Biochemist: The target is a TIGR01777 family protein from Bacteroidota: MAKNVLITGGTGLVGQRLSEILLDKGYSISYLTRNKKNATHLHSPQIKLYEWNIKKNEIEQEAIQQADYIIHLAGAGVADEKWTPLRKKEILESRTLSTQLLIDKINNAPNQVQAFVSASAIGYYGLDTGNAWQYENIESQAKDFLAEVVKAWESTIFKTQKVRTVAIRIGVVLSQKGGALEKMAQPVRFYTGAALGSGLQYISWIHIDDLCEIFVKALEDSQMSGIYNGVAPNPVTNEVLTKTIGKVLNRPILPLNVPAFALKLALGEMAGIVLGGNRVSSEKIEKAGYQFKFTKIEEAITDLLA

The starting design is a 72-residue minibinder: MTEEDREDLEAFLEALEKAVEEAERKFPEGENALFIIHARHHAEVVRGALEGDPEERKAILEYLRKVREAEN

Here is the predicted structure of the unmutated complex.
Amino acid sequence: MAKNVLITGGTGLVGQRLSEILLDKGYSISYLTRNKKNATHLHSPQIKLYEWNIKKNEIEQEAIQQADYIIHLAGAGVADEKWTPLRKKEILESRTLSTQLLIDKINNAPNQVQAFVSASAIGYYGLDTGNAWQYENIESQAKDFLAEVVKAWESTIFKTQKVRTVAIRIGVVLSQKGGALEKMAQPVRFYTGAALGSGLQYISWIHIDDLCEIFVKALEDSQMSGIYNGVAPNPVTNEVLTKTIGKVLNRPILPLNVPAFALKLALGEMAGIVLGGNRVSSEKIEKAGYQFKFTKIEEAITDLLA
Amino acid sequence: MTEEDREDLEAFLEALEKAVEEAERKFPEGENALFIIHARHHAEVVRGALEGDPEERKAILEYLRKVREAEN
């Protein structure tokens, strides 16, 4: 019988690609979704849908009972809306409360779950750590909003009992459509590309296919437990990434960067997301045996945008 | 600056200003903020090149030449 993977956030960017890869590998897939109608537009008809209501603390009982693995990707998009107090609460609670609900069922209801693999984020390390390499064993002292969200999220993730648990601190995911790459490439396509702020802030990127394969490895490798950075081996600066996009798209890049004050004026508190950065190490996942398909930024950008 | 260089800068500036106006009209709630920020920044840089700084003007003319080469 095919092993079943229950996925939260399966209709998102990573979830859809991960589902394709898992189906090709012979897995059975089910989604846990807040609204079955919204999910029907984005998936193969062979993916079974279950409902949950995080606010009511309710999950369709069969969803957990039938799962051999759980991949947890759900969470309100950090950059989708302005950071009002209400939105900040949604960003936090969509991660902590959803995770707690899953953990309660894994710990306290009959199930056969062999691994719980959750998304986390490199935001754990703080908005900007300059040139300093960030490793999974560093205890971050960052106190900005996103770091606090990720710390609370990871604290909840590791409340599992007797189930192998992995958290993947996801970097900047590069994909053909959607996500950060599309937003960075659009100005370049229209001959308006420029680096942001100093341009020296690091982008710890990962090709979406490598990220998905790391999640698959976490399901399949019984020696993987705890926290792993999900980033490619060679982080680049904002300037290098911007110029690489320009090279691949055959578009020149303006030699004058977008000033930090213009970004702060237009984006408010959220400007910190684009003005800061982290140099995050992939050594742990490589020592666990993962071999990256895309280690160099130009090769990744060529694959996704050429 | 040559007359041809001035005409090139003015045409580029006009195109940028139109792109900003169209984007702001189509996305009045700031839905495409990063693109608008980039386009407005370009327009300000080109306007500065037209109005004053000889060092900046030379760099922007070289950049514009590359834009035209890429369009062809």

How does it sit?

Structural biologist: All structures and changes in binding here are computed, with none measured. Residues numbered above 180 are the target's. On binder helix 2, L34, F35 and I37 lie against target helices, while H38, H41 and H42 hydrogen-bond to loop backbone. Helix 3 covers Y191 and P252 through P255.

Biochemist: How does the F12Y, E71Y mutant compare with the start?

Structural biologist: It falls far short in predicted affinity. Position 12 still grazes Y191 and position 71 still rests against it, but H38 shifts its backbone bond from T192 to A194. The contacts don't explain so large a drop.

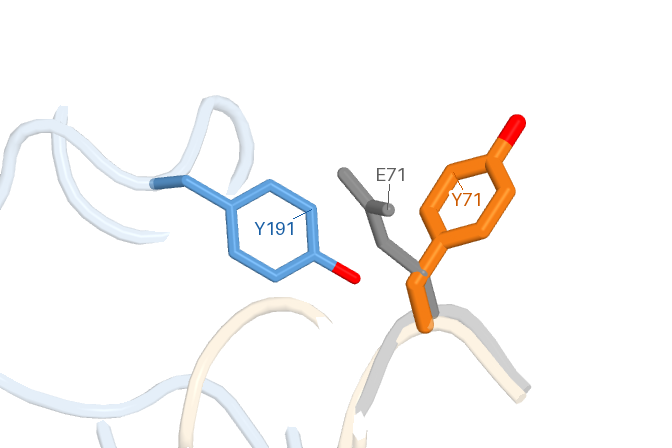
E71Y beside target Y191, with the old side chain gray, the new orange and target residues blue. Only one of the repeated predictions is pictured each time, with dashes for its possible hydrogen bonds; only those that persist from model to model count as bonds in the text.

Biochemist: Does E56K with I60V improve binding?

Structural biologist: No, predicted binding is on a par. On helix 3, K56 now brushes L256 and V60 loses isoleucine's faint touch on L254. Both seem peripheral.

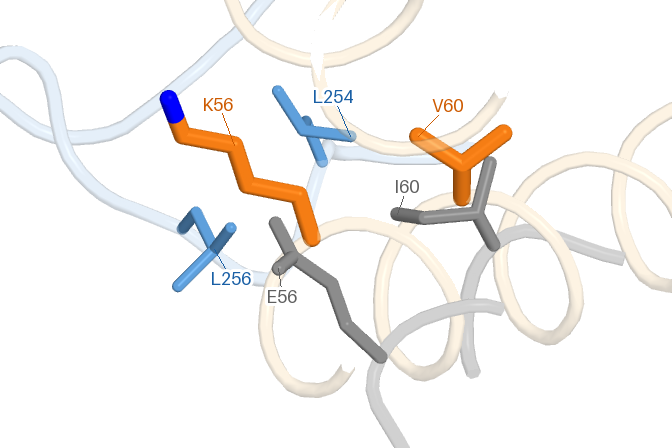
E56K and I60V with target L254 and L256.

Biochemist: Is H41V, H42L a stronger binder?

Structural biologist: No, it's predicted to be far weaker. V41 keeps only P259, and L42 still meets T192 and L254. These aliphatic side chains cannot make the histidines' hydrogen bonds to L256, N257 and T192, a likely cause.

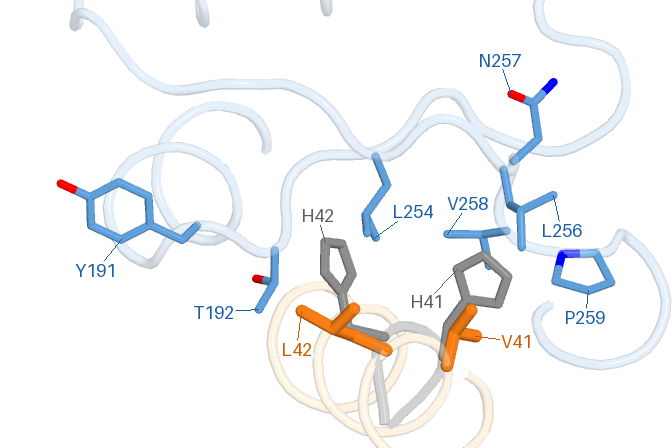
H41V and H42L with target T192, L254 and L256 through P259.

Biochemist: Rate K66L with A70G for affinity: positive, negative or null?

Structural biologist: Negative, by prediction. L66 retains lysine's contact with P252, and G70 bonds to Y191 through its backbone, where alanine only skimmed the target. Glycine may loosen helix 3, though either substitution could be responsible.

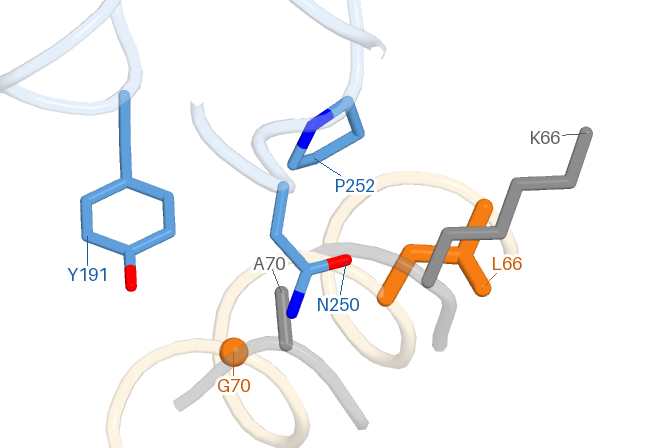
K66L and A70G with target Y191, N250 and P252.

Biochemist: How does N32T, H42R compare with the running best?

Structural biologist: It is predicted to fall far short, with no reliable bound arrangement. Loop residue N32 hardly reached Q186, whereas H42 sat against T192, G193 and L254. I suspect a long, charged arginine fits poorly there.

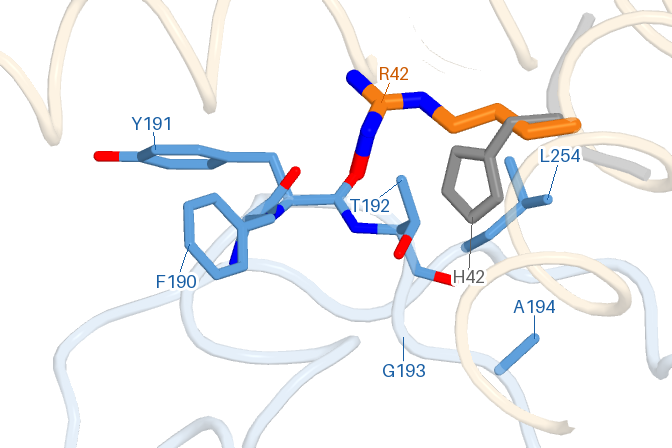
H42R with target T192, G193 and L254.

Biochemist: Does H41L with E56V improve binding?

Structural biologist: No, predicted binding declines sharply, and the mutant cannot be placed with confidence. E56 had no lasting contact, so the likelier cause is losing H41's bonds to L256 and N257.

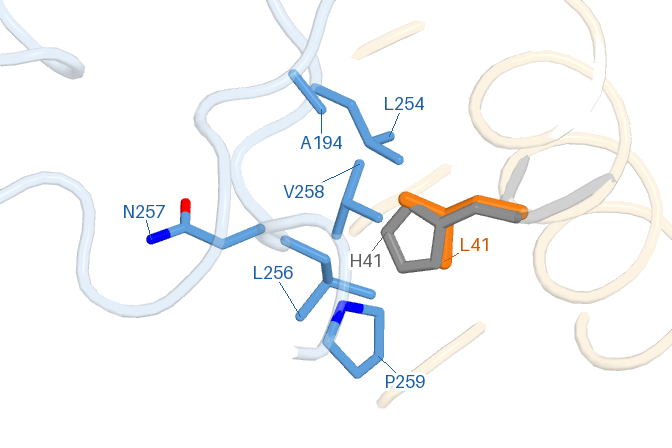
H41L with target L256 through P259.

Biochemist: Is H42Q, E71D stronger?

Structural biologist: No, it's modelled as weaker. Q42 moves its backbone bond from T192 to Y191, D71 adds hydrogen bonds to Y191, and F35 leaves Q186. Extra hydrogen bonds need not pay, perhaps because polar groups must shed water to form them.

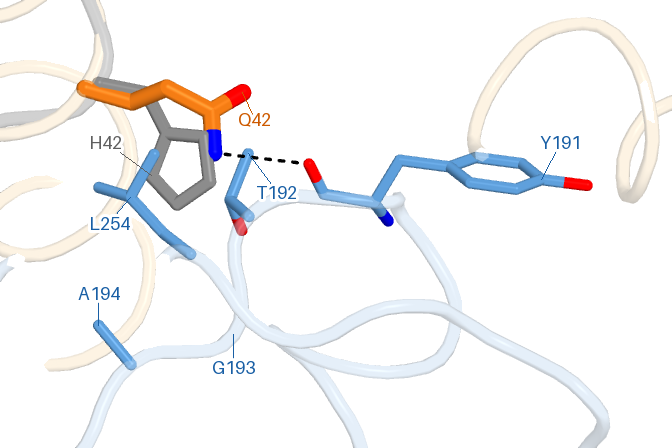
H42Q with target Y191, T192 and L254.

Biochemist: How would you rate H42F with A70S?

Structural biologist: Null, the prediction suggests. F42 gives up the bond to T192 but still lies against it and L254, while S70, like alanine, stays marginal. A flat ring may suit position 42 even without the bond.

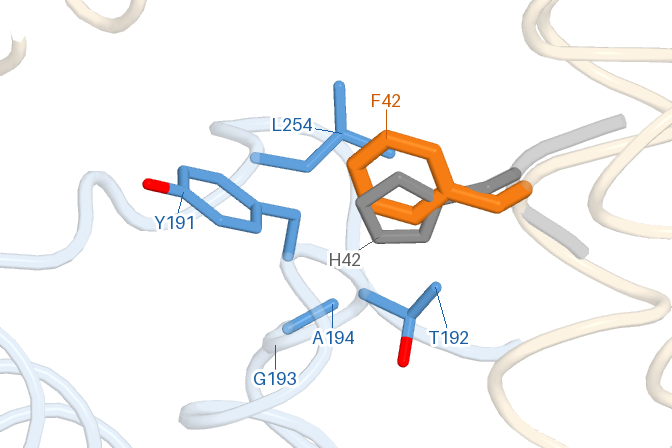
H42F with target T192 and L254.

Biochemist: How does F35I, Y63R compare?

Structural biologist: It falls far short in the prediction, with no trustworthy docking. F35 covered Q186 and F190; Y63 bonded to Y191's backbone and lined P252 through P255. Losing either ring could account for it.

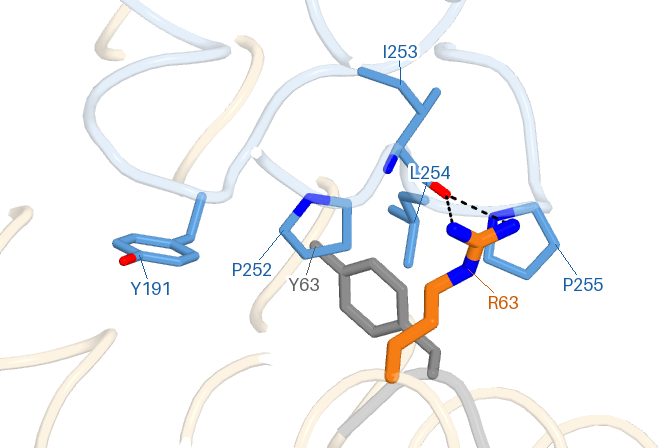
Y63R with target Y191 and P252 through P255.

Biochemist: Does F12Y with A70V improve binding?

Structural biologist: Yes, predicted binding improves, and this becomes the running best. On helix 1, tyrosine's hydroxyl lets position 12 bond to Y191's backbone, and the larger V70 settles against N250. H38 also switches its bond to A194. F12Y appeared in the earlier E71Y mutant too, which points to E71Y as the trouble there, without isolating the credit here.

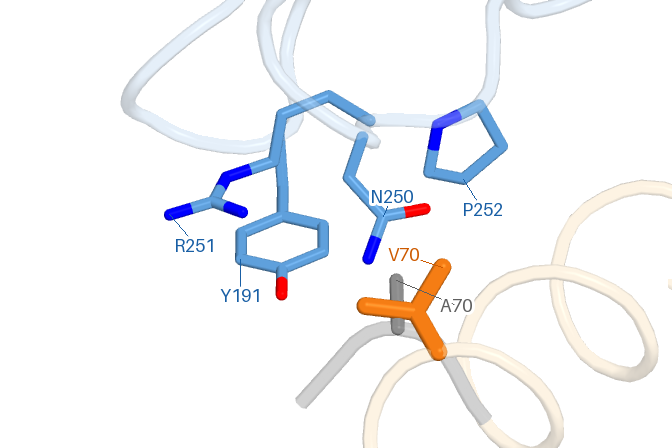
A70V with target Y191, N250 and P252.

Biochemist: On that background, is I37K, H42F stronger?

Structural biologist: No, it's predicted to be far weaker, with no dependable placement. H42F was tolerated alongside A70S, so suspicion falls on lysine, which would bring charge to the hydrophobic L263, A266 and L267 that I37 covered.

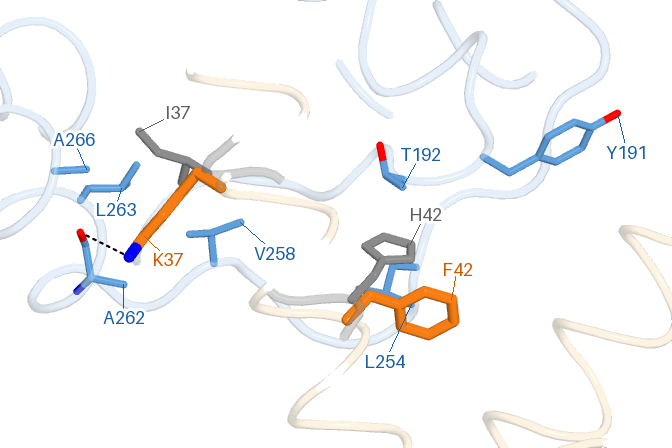
I37K and H42F with target T192, L254, L263 and A266.

Biochemist: Your rating for Y12G with V67A?

Structural biologist: Strongly negative, as computed. G12 loses the bond to Y191, and A67 keeps Y191 but no longer reaches P252. H42's backbone bonds also shift to Y191. Removing this much bulk might weaken the binder's fold too.

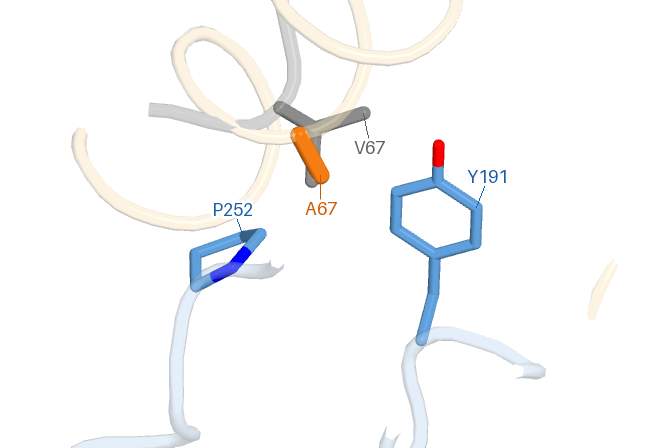
V67A with target Y191 and P252.

Biochemist: How does H38Q, A59N compare with the running best?

Structural biologist: It matches it closely in predicted affinity. Q38 keeps the bond to A194 and contact with P187, while N59 meets P255 and L256 as alanine did. An amide can apparently stand in for this histidine.

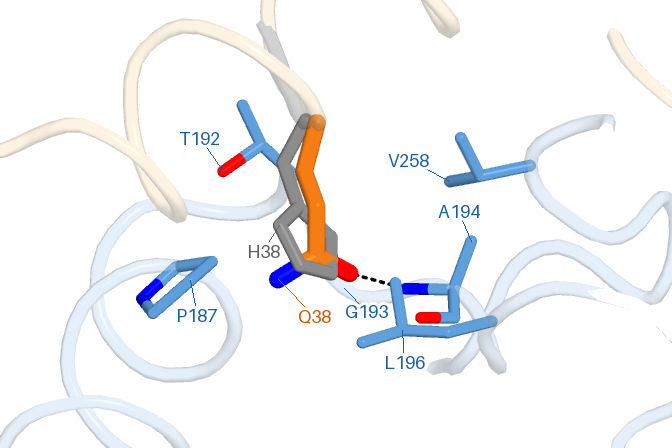
H38Q with target P187, A194 and L196.

Biochemist: Does F35N with E56Q improve binding?

Structural biologist: No, modelled binding is on a par. N35 trades F190 for Q186 and P187, and Q56 eases away from L256. So position 35 seems not to need a ring, making Y63R the likelier culprit in the F35I mutant.

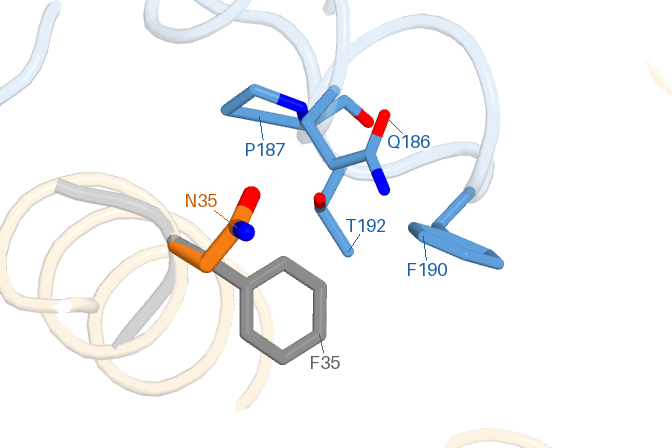
F35N with target Q186, P187 and F190.

Biochemist: Is H41T, V67F stronger?

Structural biologist: No, it's expected to be far weaker, and no convincing complex emerges. Threonine may be too short for H41's bonds to L256 and N257, and phenylalanine may crowd valine's place by Y191 and P252.

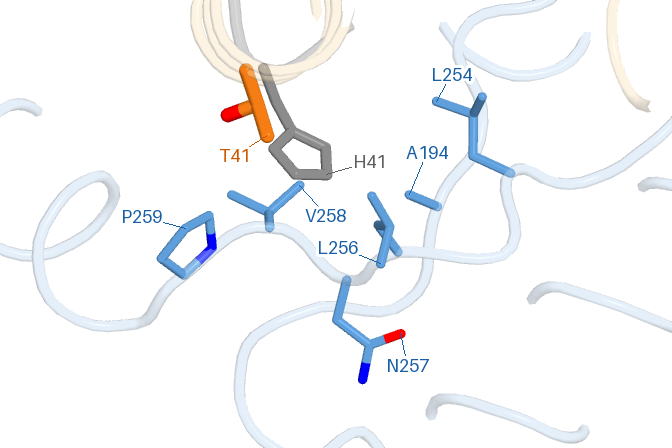
H41T with target L256 through P259.

Biochemist: And your rating for A39L with Y63H?

Structural biologist: Positive, by prediction, so it is the new running best. L39 rests on T192, which alanine scarcely reached. H63 keeps tyrosine's bond to Y191 and its contacts with P252 and L254, though not I253. Y12's bond disappears, and H38's returns to T192. Better filling beside T192 may help, but the substitutions can't be separated.

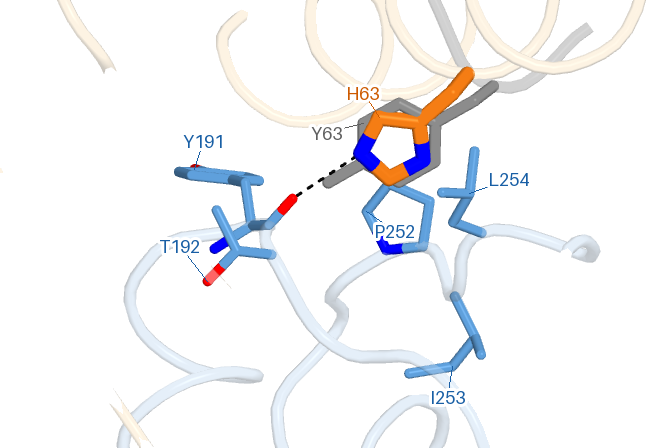
Y63H with target Y191, P252, I253 and L254.

Biochemist: How does F27Y, I37V compare with that?

Structural biologist: The predicted affinities match closely, so neither substitution is kept. Loop position 27 stays off the target. V37 holds L263 but loses A266 and L267, suggesting that a smaller hydrophobic residue suffices.

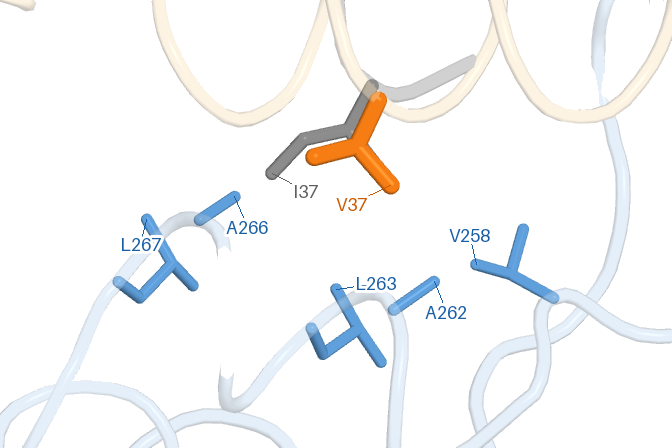
I37V with target L263, A266 and L267.

Biochemist: Which design is best overall?

Structural biologist: The one carrying F12Y, A39L, Y63H and A70V, with a confidently modelled interface and far better predicted binding than the start: MTEEDREDLEAYLEALEKAVEEAERKFPEGENALFIIHLRHHAEVVRGALEGDPEERKAILEHLRKVREVEN

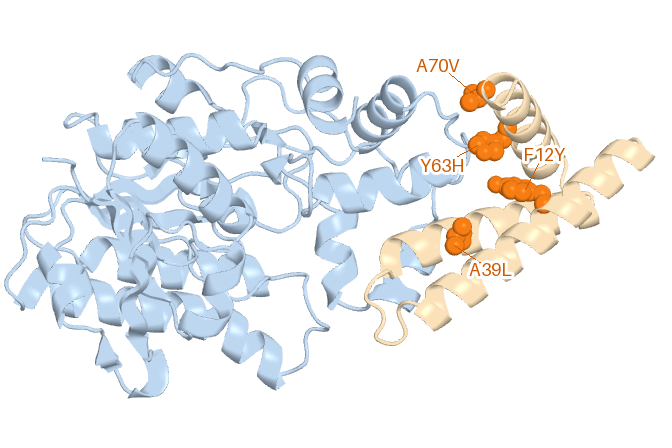
The final complex, target pale blue and binder pale orange, with side chains changed from the start as orange spheres.

Biochemist: What does this target want from a binder?

Structural biologist: The predictions favor rings that hydrogen-bond to its loop backbone, surrounded by hydrophobic packing. H41 should stay against L256 and N257: every mutant replacing it fared far worse, though each had another substitution. Position 63 suits histidine or tyrosine facing Y191, and 42 suits histidine or phenylalanine between T192 and L254. Position 38 accepts histidine or glutamine.

Around them, the models favor isoleucine or valine at 37, leucine at 39, and valine at 67 and 70, with tyrosine retained at 12. Positions 35, 56 and 59 look more forgiving. With the caution that substitutions came in pairs, they argue against lysine at 37, arginine at 42 or 63, glycine at 12 or 70, resizing V67, and tyrosine at 71.